# Nanobody design against an ArsR-family regulator from Ralstonia syzygii

The target is an ArsR-family transcriptional regulator from Ralstonia syzygii, or possibly one domain of it: MPENLRAARLCHDHLAGQLGTDVSARLLERGWIVRHDDAHTAYDVTAAGERAFAVIGIDVTALRGARRRFAYGCMDWSERRPHLAGALGAALAERCLALGWLARQKHSRALTLTDAGVAGLRAWLVSE

The starting nanobody, numbered sequentially along its chain like the target, is: EVQLVESGGGLVQAGGSLRLSCVASGITLGNIMMAWYRQPPGNERDWVATIFRGVIDYADSVKGRFTVSRDNAKNTLYLQMNSLEPEDTATYYCWDPRREIWGQGTLVTVSS

The two are predicted to dock like this:
């Protein structure tokens, strides 16, 4: 797989690659999402997670009411780690694009992490 | 309805200082995420700084010269700009990323 696709890409409508799997791991580490079962095939969002997602304009309650699966781990074939999928994963990818944190590359599913995105993710997801 | 109104721009000589204000209405700033952007004449908007709670990050080009602060009593976000250079000439915008709302902008012109 080309390095730019491995670093960050869209898998359908959610974040994949090194970035997508790192973000998913950090969401779990922060306790904003939690595993619903031992098989790790479904996630739920904690009260702290709902407040955190709202910071970037994600309405978790609305997503729970959507027709598609809410949130689950999708195995990333290049990283061999899960990335966040479902309605929540799609909302996160869309918000990162809308915020200008990620930018699409021409004629590719590859994504660029912008300087604003490094700063935004640090402030939102990484910092206490 | 949420509105953001920037002010404090003007003409300043290189090496000078300006403080920009962004007054919010229809929303309490509190600890929400906010950002400053600038658009140099004939160019695209460039990210300047982001503030969320107590975390502030700056673009490399302004780090050490610009300072972001907020005054919740006045519901106002500030950008203190020191050691201004002609390359800082731009229209400056504050931005609410959650609501995707921009202010109208305030022009800063730095003469050599």
């Amino acid at each position: 797989m080309p390095e730019n696709l491995r670093a960050a890409r869209l898998c359908h409508d959610h974040l994949a690659g090194q970035l997508g799997t790192d973000v998913s791991a950090r969401l779990l580490e922060r306790g904003w999402i939690v595993r619903h079962d031992d098989a790790h095939t479904a996630y739920d969002v904690t009260a702290a997670g709902e407040r955190a997602f709202a910071v970037i304009g994600i309405d978790v309650t609305a997503l729970r009411g959507a027709r598609r699966r809410f949130a689950y781990g999708c195995m990333d074939w290049s990283e061999r780690r899960p990335h966040l999928a479902g309605a929540l994963g799609a909302a996160l990818a869309e918000r990162c694009l809308a915020l200008g944190w990620l930018a699409r590359q021409k004629h590719s599913r590859a994504l660029t992490l912008t300087d604003a995105g490094v700063a935004g993710l640090r402030a939102w997801l990484v910092s206490e | 309805e949420v509105q953001l109104v920037e002010s404090g721009g003007g003409l300043v000589q290189a090496g000078g200082s300006l403080r920009l204000s962004c007054v919010a209405s229809g929303i309490t700033l509190g600890n929400i995420m906010m950002a400053w952007y600038r658009q140099p004449p004939g160019n695209e908007r460039d990210w300047v700084a982001t503030i969320f709670r107590g975390v502030i990050d700056y673009a490399d080009s302004v780090k050490g010269r610009f300072t972001v602060s907020r005054d919740n009593a006045k519901n106002t976000l500030y950008l203190q700009m020191n050691s201004l250079e002609p390359e800082d000439t731009a229209t400056y915008y504050c931005w609410d990323p959650r609501r995707e709302i921009w202010g109208q902008g305030t022009l800063v012109t730095v003469s050599s």

All structures and effects here are computed predictions of the interface, not measurements.

Trial 1. We begin with P97G in CDR3, and predicted binding is sharply reduced. The binder's Pro97 makes a backbone hydrogen bond to target Arg95, while the glycine variant cannot be placed on the target with confidence. Glycine has no side chain and frees the backbone, so the loop may lose the shape that presents this bond.

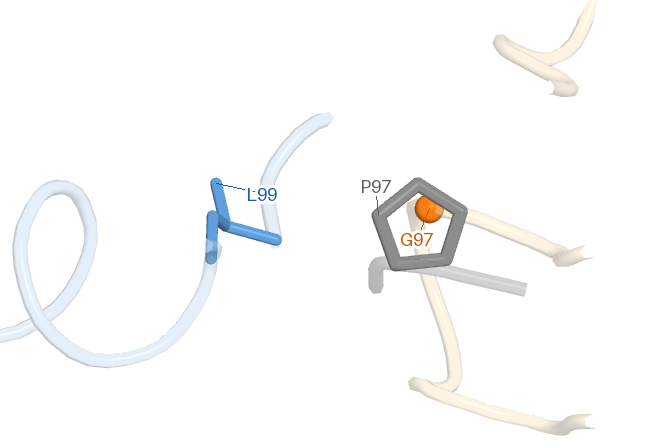
P97G is shown near target Leu99, with the old side chain in gray, the new in orange and target residues in blue. Throughout, dashed lines are the polar contacts of just the one model drawn; some don't hold up in repeat predictions, and the text doesn't count them.

Trial 2. G54R, in CDR2, is predicted to strengthen binding, and this design becomes the current lead. Neither the glycine nor the arginine keeps a steady contact with the target, so the contacts do not explain the gain.

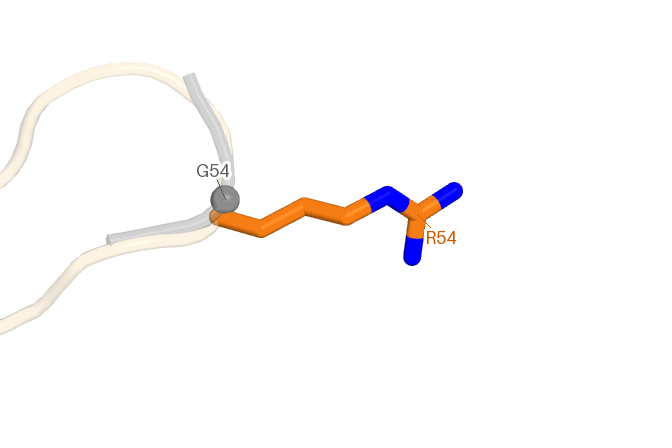
G54R is shown with no target residue close enough to draw.

Trial 3. M33L, in CDR1, gives a much poorer predicted binder. In the current lead, Met33 rests against target Trp101, but with leucine no reliable binding arrangement emerges. Both side chains are hydrophobic, so shape is the likely issue. Methionine is slender and can bend along an aromatic ring, whereas leucine is shorter and branched.

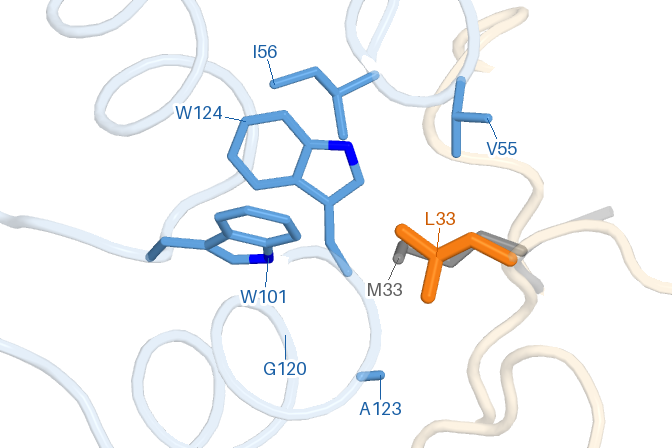
M33L is shown among target Val55, Ile56, Trp101, Gly120, Ala123 and Trp124.

Trial 4. With D57N in CDR2, predicted binding is greatly reduced. The binder's Asp57 lies against target Ala119 and forms a salt bridge with target Arg122, and the asparagine variant has no dependable fit. Asparagine keeps nearly the same shape while dropping the negative charge, which suggests that the charge is what matters.

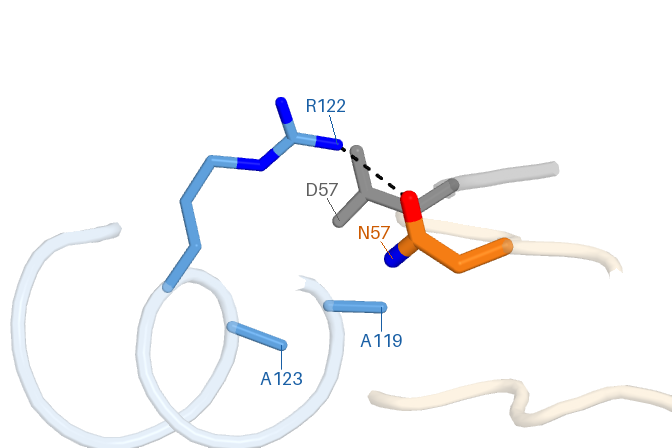
D57N is shown beside target Ala119, Arg122 and Ala123.

Trial 5. R53Y, also in CDR2, is predicted to weaken binding severely. The binder's Arg53 only grazes target Glu128, yet tyrosine leaves the whole complex uncertain. So light a contact hardly explains the loss, though a flexible, positive side chain may suit this acidic chain end better than a neutral ring.

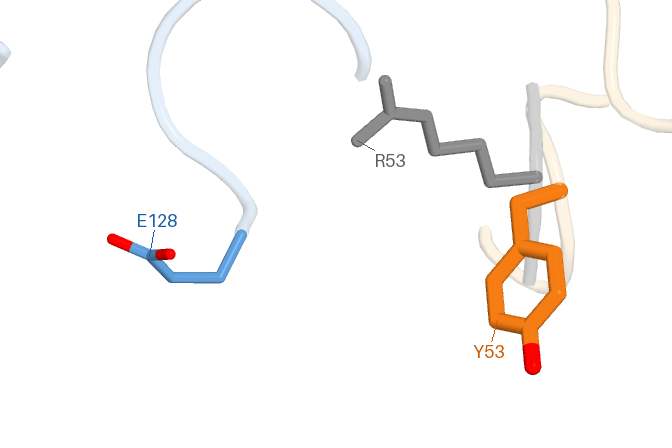
R53Y is overlaid on the earlier design's pose, near target Glu128.

Trial 6. Back in CDR3, R98I makes a far poorer predicted binder. The binder's Arg98 lies along target Ala54 and Val55 and donates a hydrogen bond to the backbone of Ala54. With isoleucine, the model finds no convincing placement. Although the target side chains here are hydrophobic, a short, branched residue may lack the reach or the polar tip that the site needs.

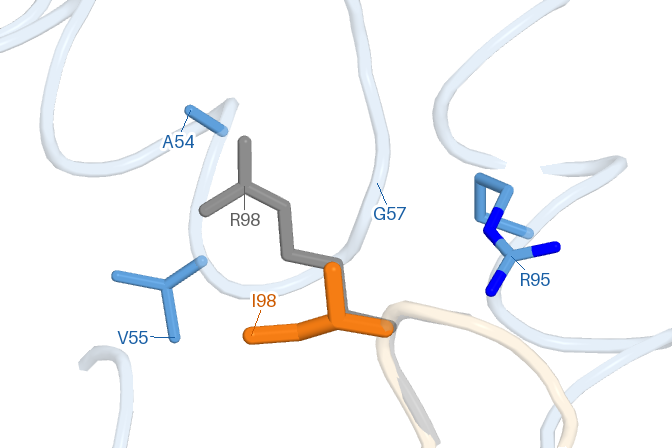
R98I is overlaid on the earlier design's pose, with target Ala54, Val55, Gly57 and Arg95.

Trial 7. R98F is predicted to weaken binding greatly. Arginine's contacts with target Ala54 and Val55 again give way to an uncertain complex. Phenylalanine offers more surface than isoleucine, but it is rigid and uncharged, so hydrophobic bulk alone seems a poor replacement for arginine.

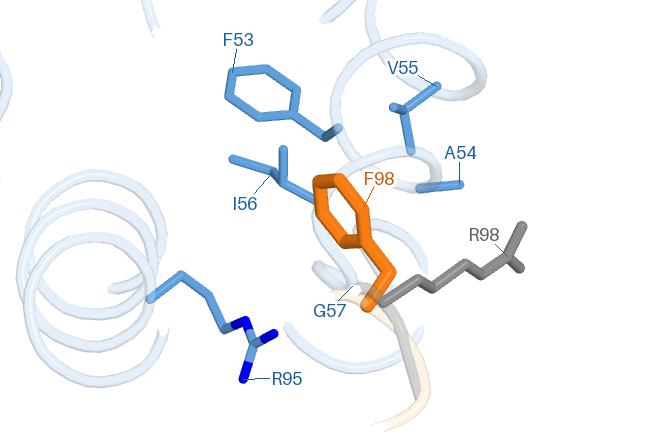
R98F is overlaid on the earlier design's pose, with target Phe53 through Gly57 and Arg95.

Trial 8. With E100R in CDR3, predicted binding is heavily reduced. The binder's Glu100 forms a salt bridge with target Arg95, and the arginine variant cannot be positioned reliably. Reversing the charge probably turns that attraction into repulsion.

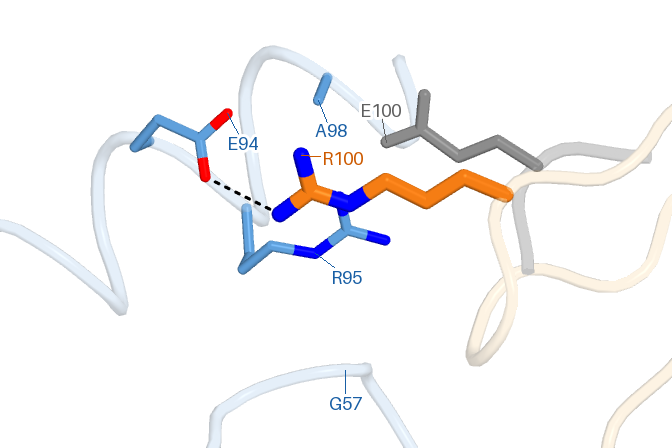
E100R is shown near target Gly57, Glu94, Arg95 and Ala98.

Trial 9. V55I, in CDR2, yields a poorer predicted binder. The binder's Val55 sits against target Ala123, and isoleucine keeps that contact while also reaching target Ser127. More contact need not mean a better fit, and the extra carbon may crowd a spot that valine already fills.

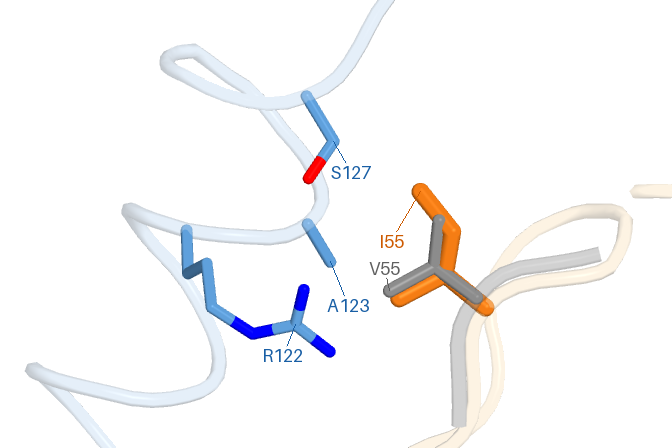
V55I is shown beside target Arg122, Ala123 and Ser127.

Trial 10. One position along, I56V is predicted to weaken binding. The binder's Ile56 has no persistent contact with the target, and valine merely brushes target Arg122. The contacts offer little explanation, but isoleucine may help support CDR2 from within the nanobody.

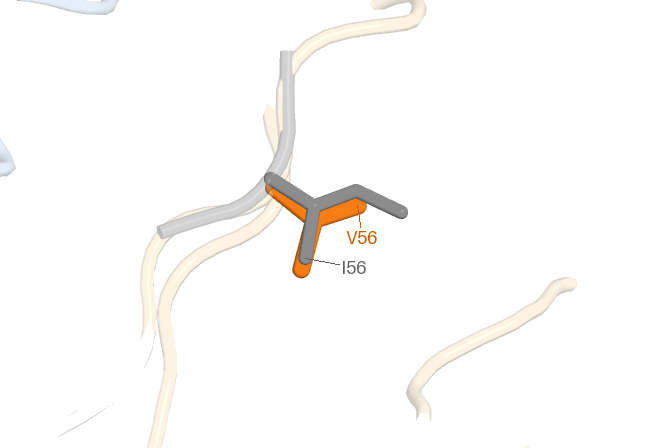
I56V is shown with no target residue in drawing range.

Trial 11. With I56Q, predicted binding is reduced by a wide margin. Glutamine, like valine, skims target Arg122 where isoleucine has no steady partner. That a polar residue costs more than a smaller hydrophobic one fits a supporting role for isoleucine, though this remains an inference.

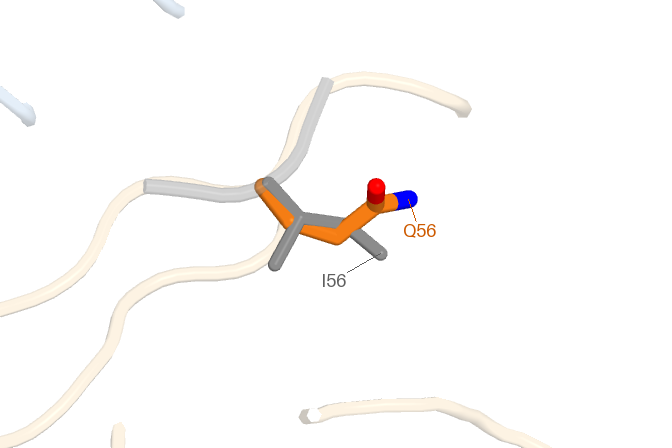
I56Q is shown without any nearby target residue.

Trial 12. R98K gives a better predicted binder and becomes the current lead, carrying G54R with it. Lysine still lies along target Ala54 and Val55, but it lacks arginine's hydrogen bond to the Ala54 backbone, so that bond appears dispensable. What lysine shares with arginine, and isoleucine and phenylalanine lack, is a long, flexible chain ending in a positive charge. The contacts do not show why lysine is preferred to arginine.

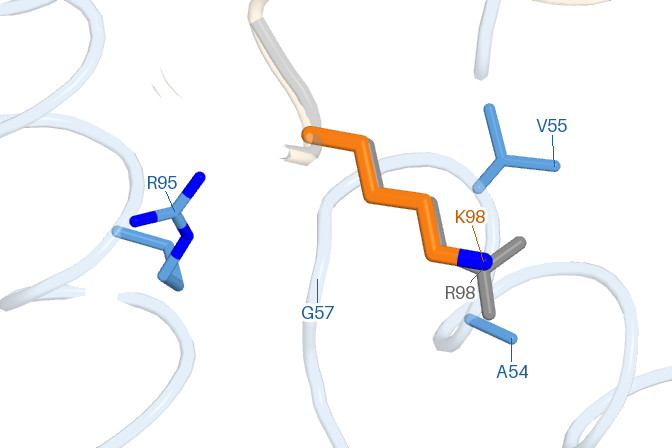
R98K is shown with target Ala54, Val55, Gly57 and Arg95.

Trial 13. F52M, in CDR2, is predicted to weaken binding substantially. The binder's Phe52 nestles against target Val55, Ala123 and Trp124, while the methionine variant has no trustworthy placement. A broad, rigid ring probably covers this hydrophobic patch in a way that a thin, flexible chain cannot.

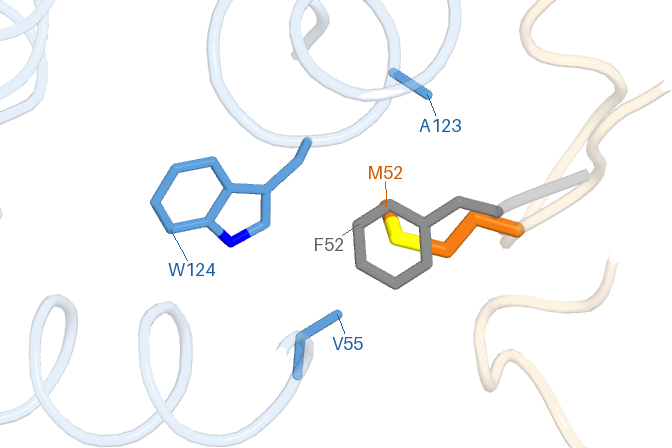
F52M is overlaid on the earlier design's pose, with target Val55, Ala123 and Trp124.

Trial 14. D57H makes a much poorer predicted binder. Histidine touches target Ala119, Arg122 and Ala123, but aspartate's salt bridge to Arg122 is gone. Taken with the asparagine result, this suggests that neither a similar shape nor extra packing makes up for the missing negative charge.

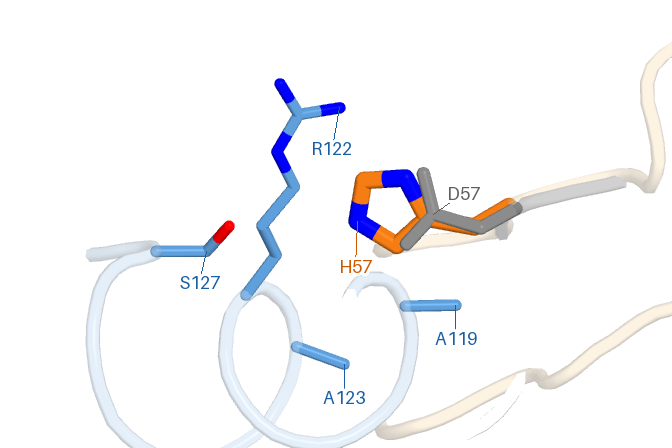
D57H is shown beside target Ala119, Arg122, Ala123 and Ser127.

Trial 15. With P97V, predicted binding is improved, and the edit joins G54R and R98K in the current lead. Valine keeps proline's backbone hydrogen bond to target Arg95 and adds contact with target Leu99. Unlike glycine, it restricts the backbone and offers a hydrophobic side chain, and either property may help. The interface also shifts elsewhere. The binder's Met33 gains target Ala123, its Arg53 settles against target Glu128, and its Phe52 trades target Trp124 for Ser127, so the benefit may extend beyond the new contact.

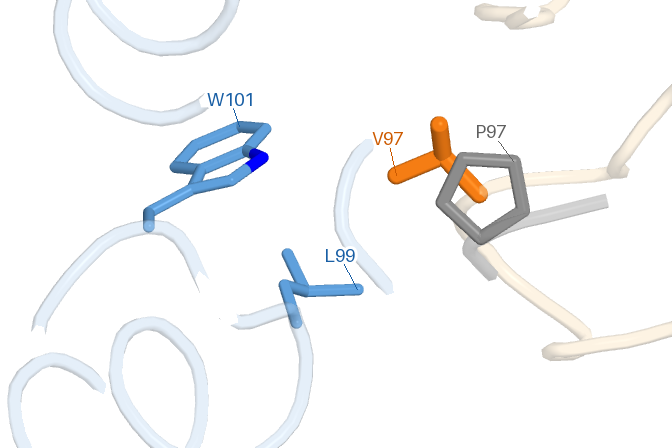
P97V is shown near target Leu99 and Trp101.

Trial 16. R54G restores the original glycine, and predicted binding is essentially unchanged. The binder's Arg54 makes only a glancing contact with target Glu128, and glycine has no steady contact. The current lead keeps arginine, but its earlier advantage is not evident in this background.

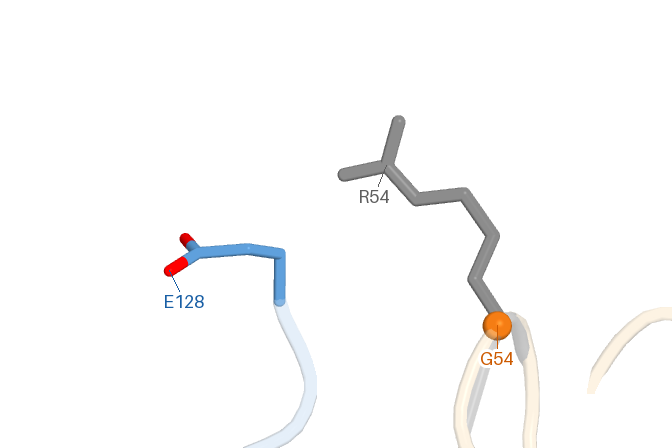
R54G is shown near target Glu128.

The best design overall carries G54R/P97V/R98K and is a far better predicted binder than the start, with a confidently modelled interface. Its sequence is: EVQLVESGGGLVQAGGSLRLSCVASGITLGNIMMAWYRQPPGNERDWVATIFRRVIDYADSVKGRFTVSRDNAKNTLYLQMNSLEPEDTATYYCWDVKREIWGQGTLVTVSS

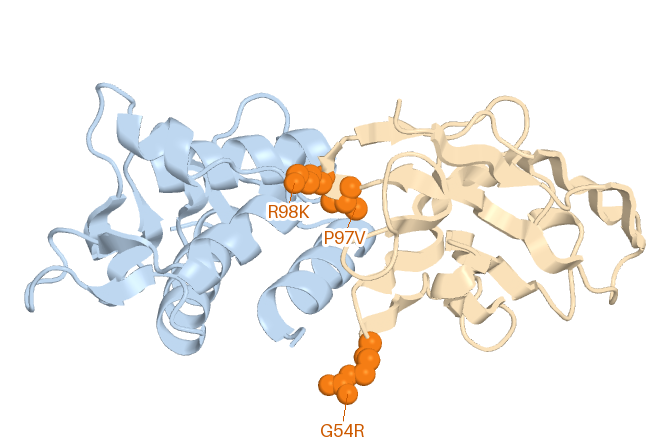
The final complex shows the target in pale blue, the binder in pale orange and the side chains that differ from the start as orange spheres.

So what does this target want? The predictions favor a hydrophobic center flanked by matched charges. In the center, the binder's flexible Met33 meets target Val55, Trp101, Ala123 and Trp124. Its aromatic Phe52 covers target Val55, Ala123 and Ser127, and its compact Val55 sits against the last two of these. The binder's Trp47 contacts target Asp115, Ala116 and Ala119, and its Trp95 contacts target Leu99, though neither tryptophan is tested by an edit.

On the flanks, the predictions favor acidic residues at binder positions 57 and 100, paired with target Arg122 and Arg95 respectively. They also favor the binder's Arg53, which in the final model hydrogen bonds to the backbone of target Glu128. In CDR3, position 97 does best with a small, branched hydrophobic residue against target Leu99, and position 98 with a long, positive side chain, preferably lysine, along target Ala54. Both make backbone hydrogen bonds to target Arg95. Binder position 56 prefers isoleucine despite having no steady contact, while position 54 accepts arginine or glycine.

The predictions argue against removing or reversing the paired charges, putting glycine at binder position 97, or placing a purely hydrophobic residue at 98. Even swapping one hydrophobic side chain for another is costly in the trials at binder positions 33, 52, 55 and 56, so shape appears to matter as much as chemical class.